Side-chain preferences of a minibinder against a DjlA N-terminal domain protein

The site on this target, a co-chaperone DjlA N-terminal domain-containing protein from Gammaproteobacteria, mixes hydrophobic helix faces with amides, hydroxyls and exposed loop backbone. A binder has to cover the nonpolar surface while compensating polar groups for the water they lose. The starting point was a 63-residue minibinder that met the site with two helices.

Target sequence: MFIQNLDKKQQSALLYLAKEMINADKKLHDNEASIYTLLESQVYTSVSPESITIDELNILFESNRSKISLLLELIAVAHADGDYHNHENVLIRKYAKALNISAEKLSMLELWVSKQLSLSIEAQELFNQ

Starting binder: SKELDRMLERIPAILKILTKIQFERKAAGVDDDEEVDDIIEIQRIFLYFQYIVILREKKKEEQ

In silico complex, binder last:
Amino acid sequence: MFIQNLDKKQQSALLYLAKEMINADKKLHDNEASIYTLLESQVYTSVSPESITIDELNILFESNRSKISLLLELIAVAHADGDYHNHENVLIRKYAKALNISAEKLSMLELWVSKQLSLSIEAQELFNQ
Amino acid sequence: SKELDRMLERIPAILKILTKIQFERKAAGVDDDEEVDDIIEIQRIFLYFQYIVILREKKKEEQ
């Protein structure tokens, strides 16, 4: 969605964090793998996942636009299998705290993703005959 | 279904093209003031969430 708002280092961190979140629930989910492959297809050439620590997040993602872009991407990845799992929710809250994003702001971002999905489901239903 | 498989193929291809356009416009210095970049961003958001919905629909078919 918002890969265009991120630089090469931020994209490498996004890929790393998305992979960590996908692997955290210890279940192999084909939809999460598909959405990860979609993210990989959109990054700058030669960008690959690069590890980042929690303490480094607010340094690398300094602007509000880059923080929101990261969090919205991760929330959307977490929705790929139909459920926003407890494991993924815990990780996303940890990342938001490290980014100095309030729990209230994070709830607004989560609600925005849920609303977008609901509209896309409705659009699919309107044309599904 | 064949339609879901076709969409799973097409949506990533369209998103890659849109992303390439936005990167090229940013490199050319025209991305700040163009309604075109706003329209592309809206299309990317729509296509991205459509892709998630289609992934869920495909999983339901396999159950």
């Amino acid at each position: 969605m918002f890969i265009q708002n991120l630089d090469k280092k931020q994209q490498s961190a996004l890929l790393y964090l998305a992979k960590e979140m996908i692997n955290a629930d210890k279940k192999l989910h084909d939809n999460e793998a598909s959405i990860y492959t979609l993210l990989e297809s959109q990054v700058y050439t030669s960008v690959s996942p690069e590890s980042i620590t929690i303490d480094e997040l607010n340094i690398l993602f300094e602007s509000n636009r880059s923080k929101i872009s990261l969090l919205l991407e991760l929330i959307a990845v977490a929705h790929a299998d139909g459920d926003y799992h407890n494991h993924e929710n815990v990780l996303i809250r940890k990342y938001a705290k490290a980014l100095n994003i309030s729990a209230e702001k994070l709830s607004m971002l989560e609600l925005w993703v849920s609303k977008q999905l609901s509209l896309s489901i409705e659009a699919q239903e309107l044309f599904n005959q | 279904s064949k339609e879901l498989d076709r969409m799973l193929e097409r949506i990533p291809a369209i998103l890659k093209i849109l992303t390439k356009i936005q990167f090229e416009r940013k490199a050319a210095g025209v991305d700040d003031d163009e309604e075109v970049d706003d329209i592309i961003e809206i299309q990317r958001i729509f296509l991205y969430f459509q892709y998630i919905v289609i992934l869920r629909e495909k999983k339901k078919e396999e159950q």

All structures and binding outcomes described here were computed, and none was measured. Each step mutated the baseline, meaning the best design up to that point, and mutations always refer to the binder.

The first step made F46->I/F49->I in the second helix. F46 had no steady contact, whereas F49 lay against target M1, W112, V113, Q116 and L117. The design ranked lower and was set aside. I49 reached only target Q116 and L117, and I46 grazed Q116. The smaller side chain at 49 probably could not span the patch that the ring had covered.

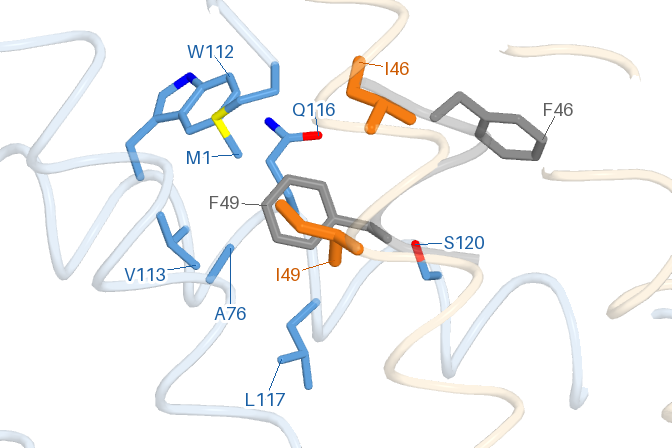
F46->I/F49->I near target M1, W112, Q116 and L117, with old side chains in gray, new ones in orange and target residues in blue. These views use one predicted model apiece and draw its polar contacts as dashes; the text goes by what most predictions agree on, which may be fewer bonds.

The second step, F23->I/R56->E, replaced a ring resting on target Q4 and Y44 and an arginine that touched target G82 and hydrogen-bonded to the H79 backbone. It was predicted to be deleterious. I23 retained only target Y44, while E56 bonded to target N31 instead. A carboxylate cannot donate a hydrogen bond to a backbone carbonyl, which may explain part of the loss.

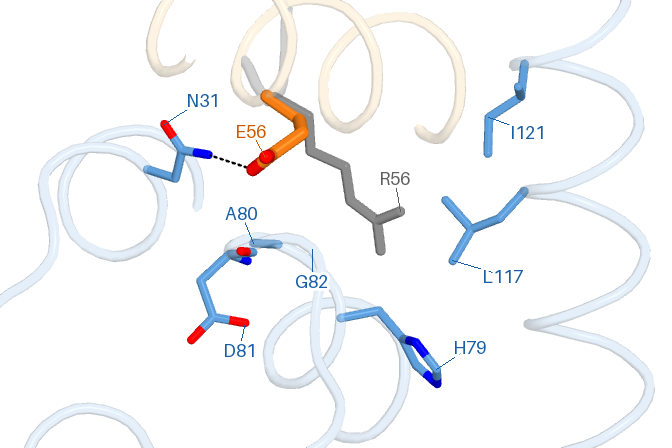
R56->E beside target N31, H79 and G82.

In the third step, A13->K/F23->N/Y48->S, the best-connected old residue was Y48, which contacted target M1, I35, L38 and L39 and hydrogen-bonded to E73. F23 met target Q4 and Y44, and A13 had no steady partner. The set was predicted to be neutral, leaving the baseline unchanged. S48 touched only target M1, N23 kept target Y44, and K13 stayed free. The tyrosine was apparently less valuable than its contacts suggested.

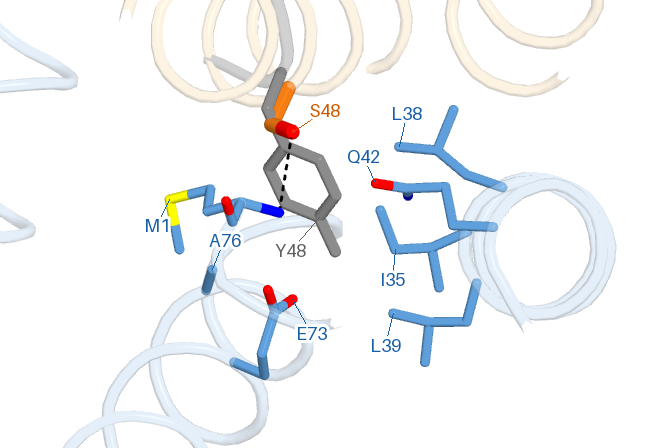
Y48->S among target M1, I35, L38 and E73.

The fourth step combined L15->R/F46->Y/F49->I. L15 had rested on target L38 and F49 on the patch around target W112, while F46 lacked a stable contact. This was a far poorer predicted binder, and it could not be placed reliably on the target. Adding charge at a nonpolar contact while removing the ring at 49 is a plausible cause.

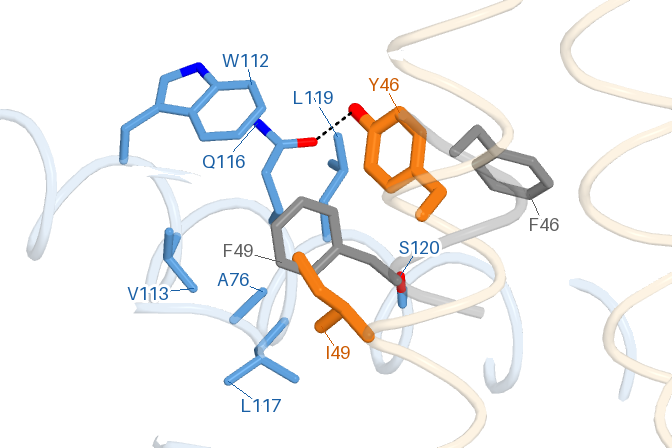
F46->Y/F49->I with target W112, V113, Q116 and L117.

The fifth step, F23->L/Y48->T, exchanged the ring on target Q4 and Y44 and the tyrosine that reached target E73. The design ranked far higher and became the baseline. L23 kept both neighbours and added target I3, while T48 touched only target M1. Binder T19 and I45 also gained packing on target I3 and M1, respectively. Smaller side chains may have let the helices settle against the target's N-terminal segment, although neither mutation was tested alone.

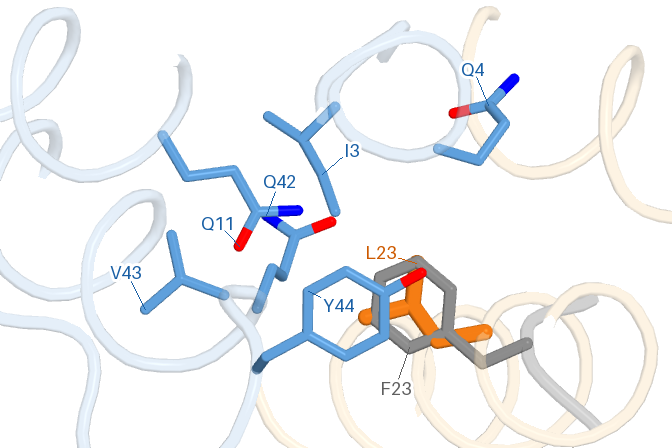
F23->L next to target I3, Q4 and Y44.

The sixth step introduced L15->R/L23->M/I54->W. Beforehand, L15 contacted target L38, L23 met target I3, Q4 and Y44, and I54 skimmed target Q124. The result was far inferior by the score. R15 kept target L38 and bonded to Q42, but binder T19 lost its own bond to that glutamine. M23 held only target Y44, and W54 remained peripheral. Arginine at 15 had again accompanied a large loss, suggesting that it fitted poorly there.

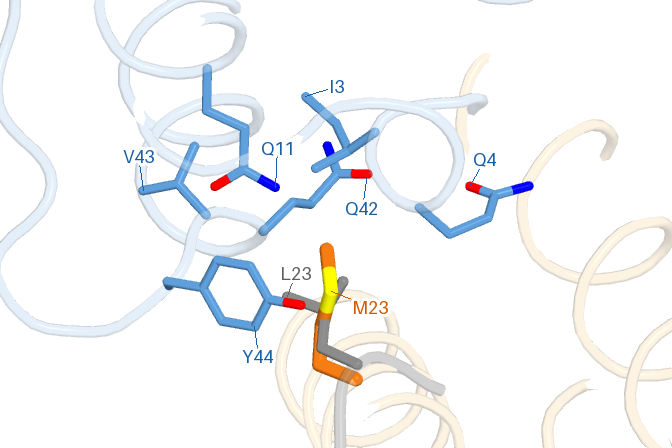
L23->M next to target I3, Q4 and Y44.

The seventh step was P12->R/T19->S/K58->R. P12 had touched target L38, T19 had packed against target I3 and bonded to Q42, and K58 had no regular partner. The mutations were predicted to be beneficial and were carried forward. R12 lay across target T37 and L38, S19 bonded to the target Q42 backbone, and R58 bonded to target N31 and S34. The guanidinium's ability to bridge polar groups may have contributed.

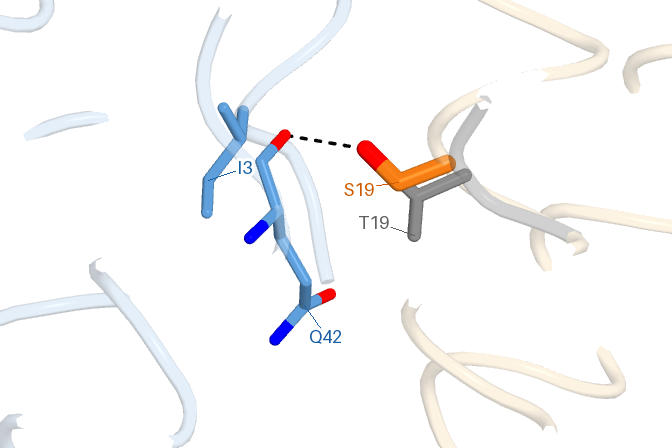
T19->S beside target I3 and Q42.

In the eighth step, K59->A/E62->L removed a lysine bonded to the backbone of target D81 and a glutamate close to the like-charged target D30. This design was expected to be a weaker binder. Both new residues made only glancing contact, so the lost hydrogen bond probably outweighed any relief from repulsion.

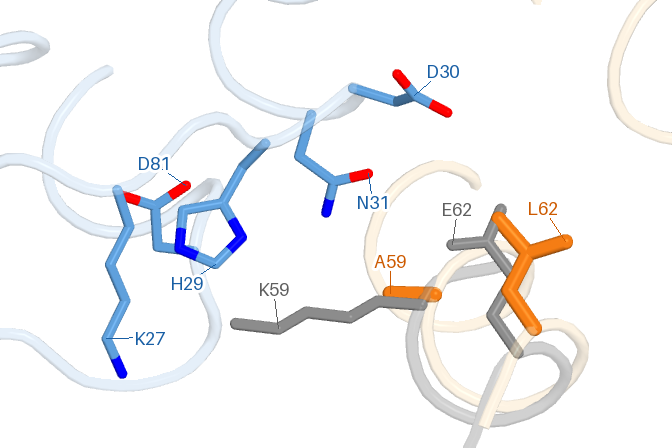
K59->A/E62->L near target D30, N31 and D81.

The ninth step, R12->L/E41->M/R44->L/E62->L, made charged positions nonpolar. On the target, R12 had contacted T37 and L38, E41 had touched F2, R44 had bonded to Q4 and Q42, and E62 had approached D30. The design ranked about level and was not adopted. L12 met target T37 and S41, M41 kept target F2, and L44 and L62 made little or no contact. A new bond from binder Q22 to target Q4 may have offset the loss of the arginine's bonds.

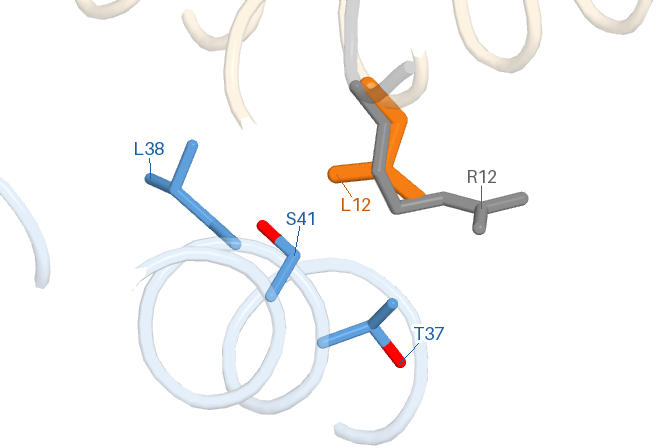
R12->L against target T37, L38 and S41.

The tenth step made R56->L/R58->T/K59->R. All the old residues formed hydrogen bonds: R56 to target H79 and G82, R58 to target N31 and S34, and K59 to target D81. A poorer predicted binder resulted. R59 preserved its backbone bond, but L56 only brushed the surface and T58 disengaged. The likely cost was the loss of long hydrogen-bond donors at 56 and 58.

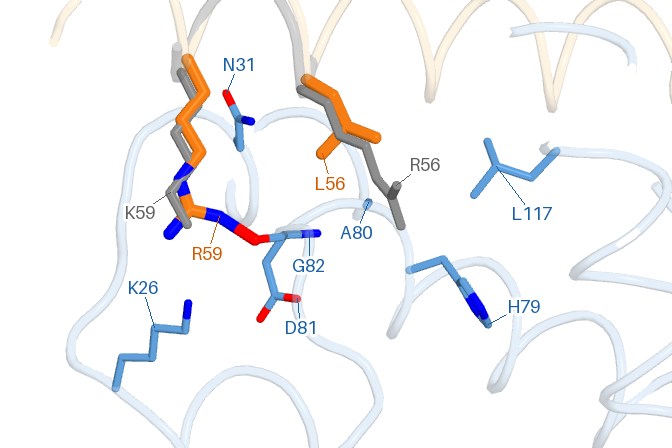
R56->L/K59->R around target H79, D81 and G82.

The eleventh step tried L23->F/I52->R/I54->V/R56->S. L23 had contacted target Q4, V43 and Y44, I52 had sat on target A76, I54 had grazed target Q124, and R56 had bonded to target H79 and G82. The design ranked far lower, and no dependable complex was obtained. Burying a charge at 52 and shortening the donor at 56 could both have been responsible.

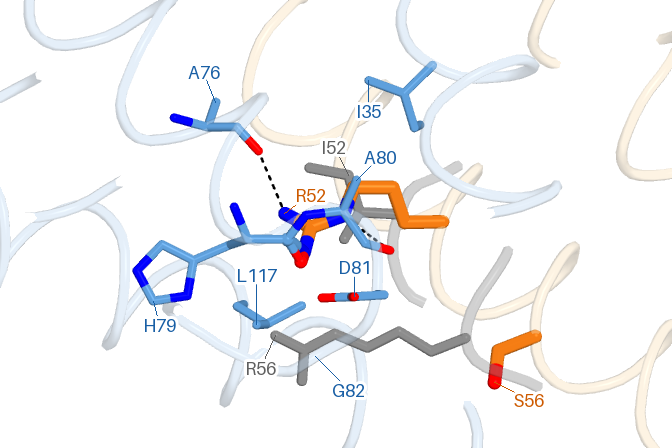
I52->R/R56->S with target A76, H79 and G82.

The twelfth step, E41->D/R44->K, conserved the charges of a residue touching target F2 and another bonded to target Q4 and Q42. Its predicted effect was neutral, and the baseline stood. Both new residues bonded to target Q4, and K44 also leaned on target M1. This region seemed to accept alternative polar arrangements.

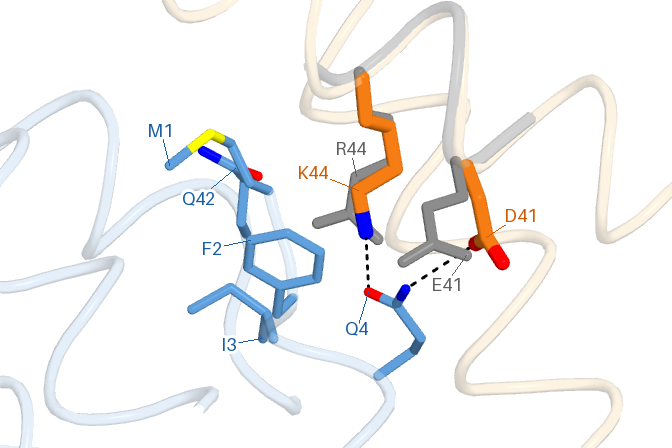
E41->D/R44->K near target M1, F2, Q4 and Q42.

The thirteenth step combined L23->Y/K26->M/Y51->F/R56->I. L23 had lain against target Q4, V43 and Y44, while the others bonded to the target backbone: K26 at Q4, Y51 at S34, and R56 at H79 and G82. The set was predicted to be strongly deleterious. F51 preserved the ring's packing and Y23 retained target Y44, but those backbone bonds all disappeared. Nonpolar contact probably could not replace them.

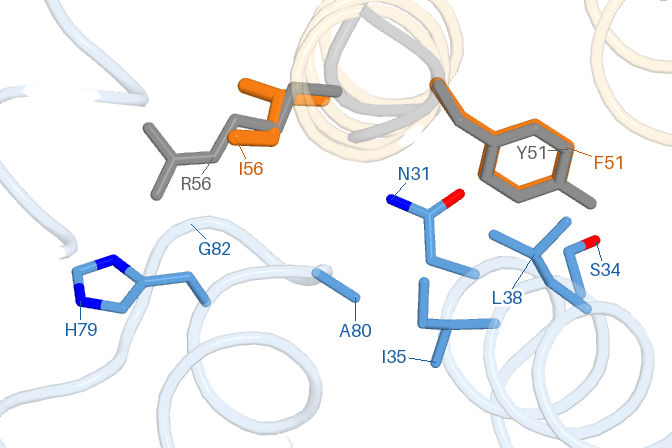
Y51->F/R56->I near target S34, I35, H79 and G82.

The fourteenth step was R12->V/L15->V/L23->N/R44->K. R12 and L15 together had covered target T37, L38 and Q42, L23 had touched target Q4, V43 and Y44, and R44 had bonded to target Q4 and Q42. Expected to be a stronger binder, the design became the baseline. The valines kept the same partners, K44 kept its bonds and added target M1, and binder N23 and S19 both bonded to target Q4. A richer network around that glutamine may have helped, although N23 and K44 had each appeared earlier in neutral combinations.

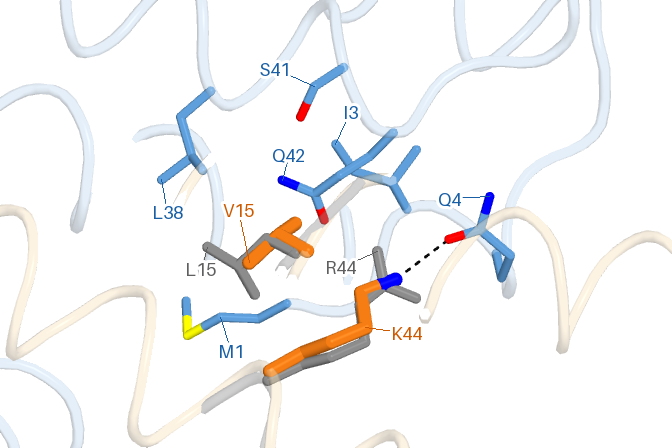
L15->V/R44->K with target M1, Q4, L38 and Q42.

In the fifteenth step, the mutations were Q22->M/V53->I/L55->D. Q22 had touched target Q4, V53 had met target S120, I121 and Q124, and L55 had covered target N31, S34 and I35, its backbone bonding to N31. By the score, the variant was far inferior. M22 and I53 stayed engaged, but D55 merely skimmed target A80, and binder S19 and N23 lost their bonds to target Q4. The aspartate, short and costly to desolvate, was the likeliest cause.

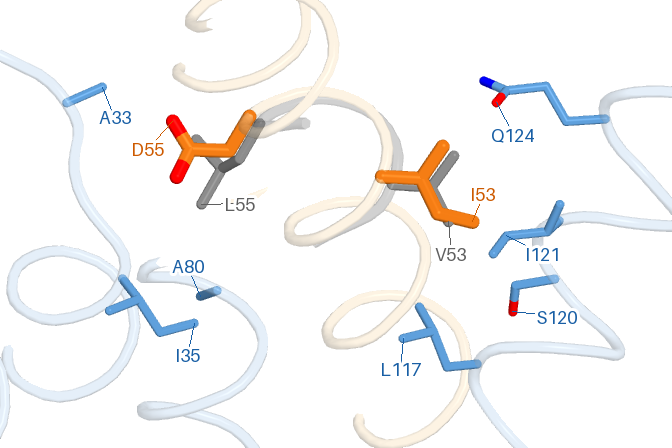
V53->I/L55->D among target I35, A80, S120 and I121.

The sixteenth step, V12->K/S19->T, altered a valine on target T37 and L38 and a serine that touched target Q42 and bonded to Q4. It ranked lower. K12 added a bond to target T37 and contact with S41, whereas T19 kept target Q42 but lost the Q4 bond. Since position 12 had accommodated arginine, the extra methyl group at 19 seemed the more probable liability.

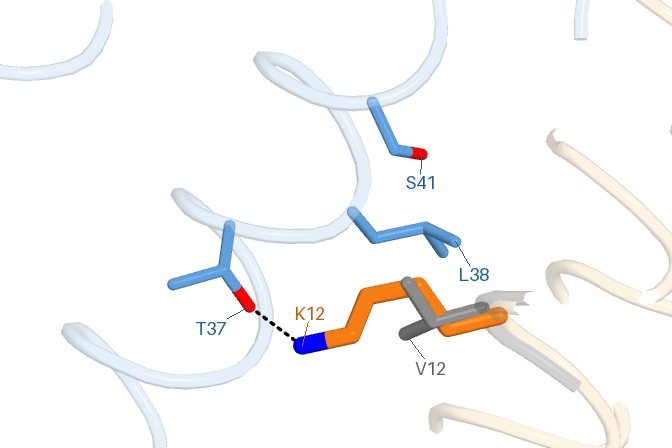
V12->K against target T37, L38 and S41.

The best design was therefore that of the fourteenth step. It ranked far higher than the start, had a confidently predicted interface, and carried P12->V/L15->V/T19->S/F23->N/R44->K/Y48->T/K58->R.

Final binder: SKELDRMLERIVAIVKILSKIQNERKAAGVDDDEEVDDIIEIQKIFLTFQYIVILRERKKEEQ

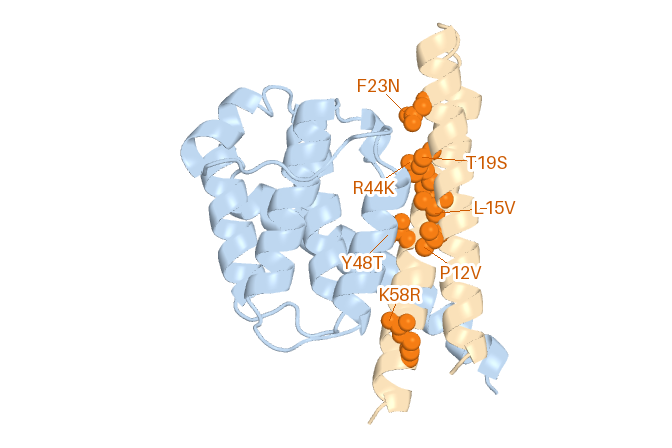
The final complex, with the target in pale blue, the binder in pale orange and side chains that differ from the start as orange spheres.

Because mutations always came in groups, the preferences at single positions remain inferences. The predictions favored a hydrophobic centre on the binder's second helix: I45 and aromatic F49 over target M1 and W112, I52 on target A76, V53 on target I121, and Y51 and L55 along target S34 and I35. A small threonine sufficed at binder position 48. Around this centre they favored hydrogen-bond donors able to reach the target backbone, namely K26, the Y51 hydroxyl, R56, R58 and K59.

On the first helix, the predictions favored compact nonpolar residues against target L38, with more latitude at binder position 12, and small polar S19 and N23 joining binder K44 around target Q4. Binder positions 41 and 44 tolerated varied chemistry. The predictions disfavored designs that placed charge at binder positions 15, 52 or 55, shrank the ring at 49, or gave up the backbone-binding donors, most consistently R56.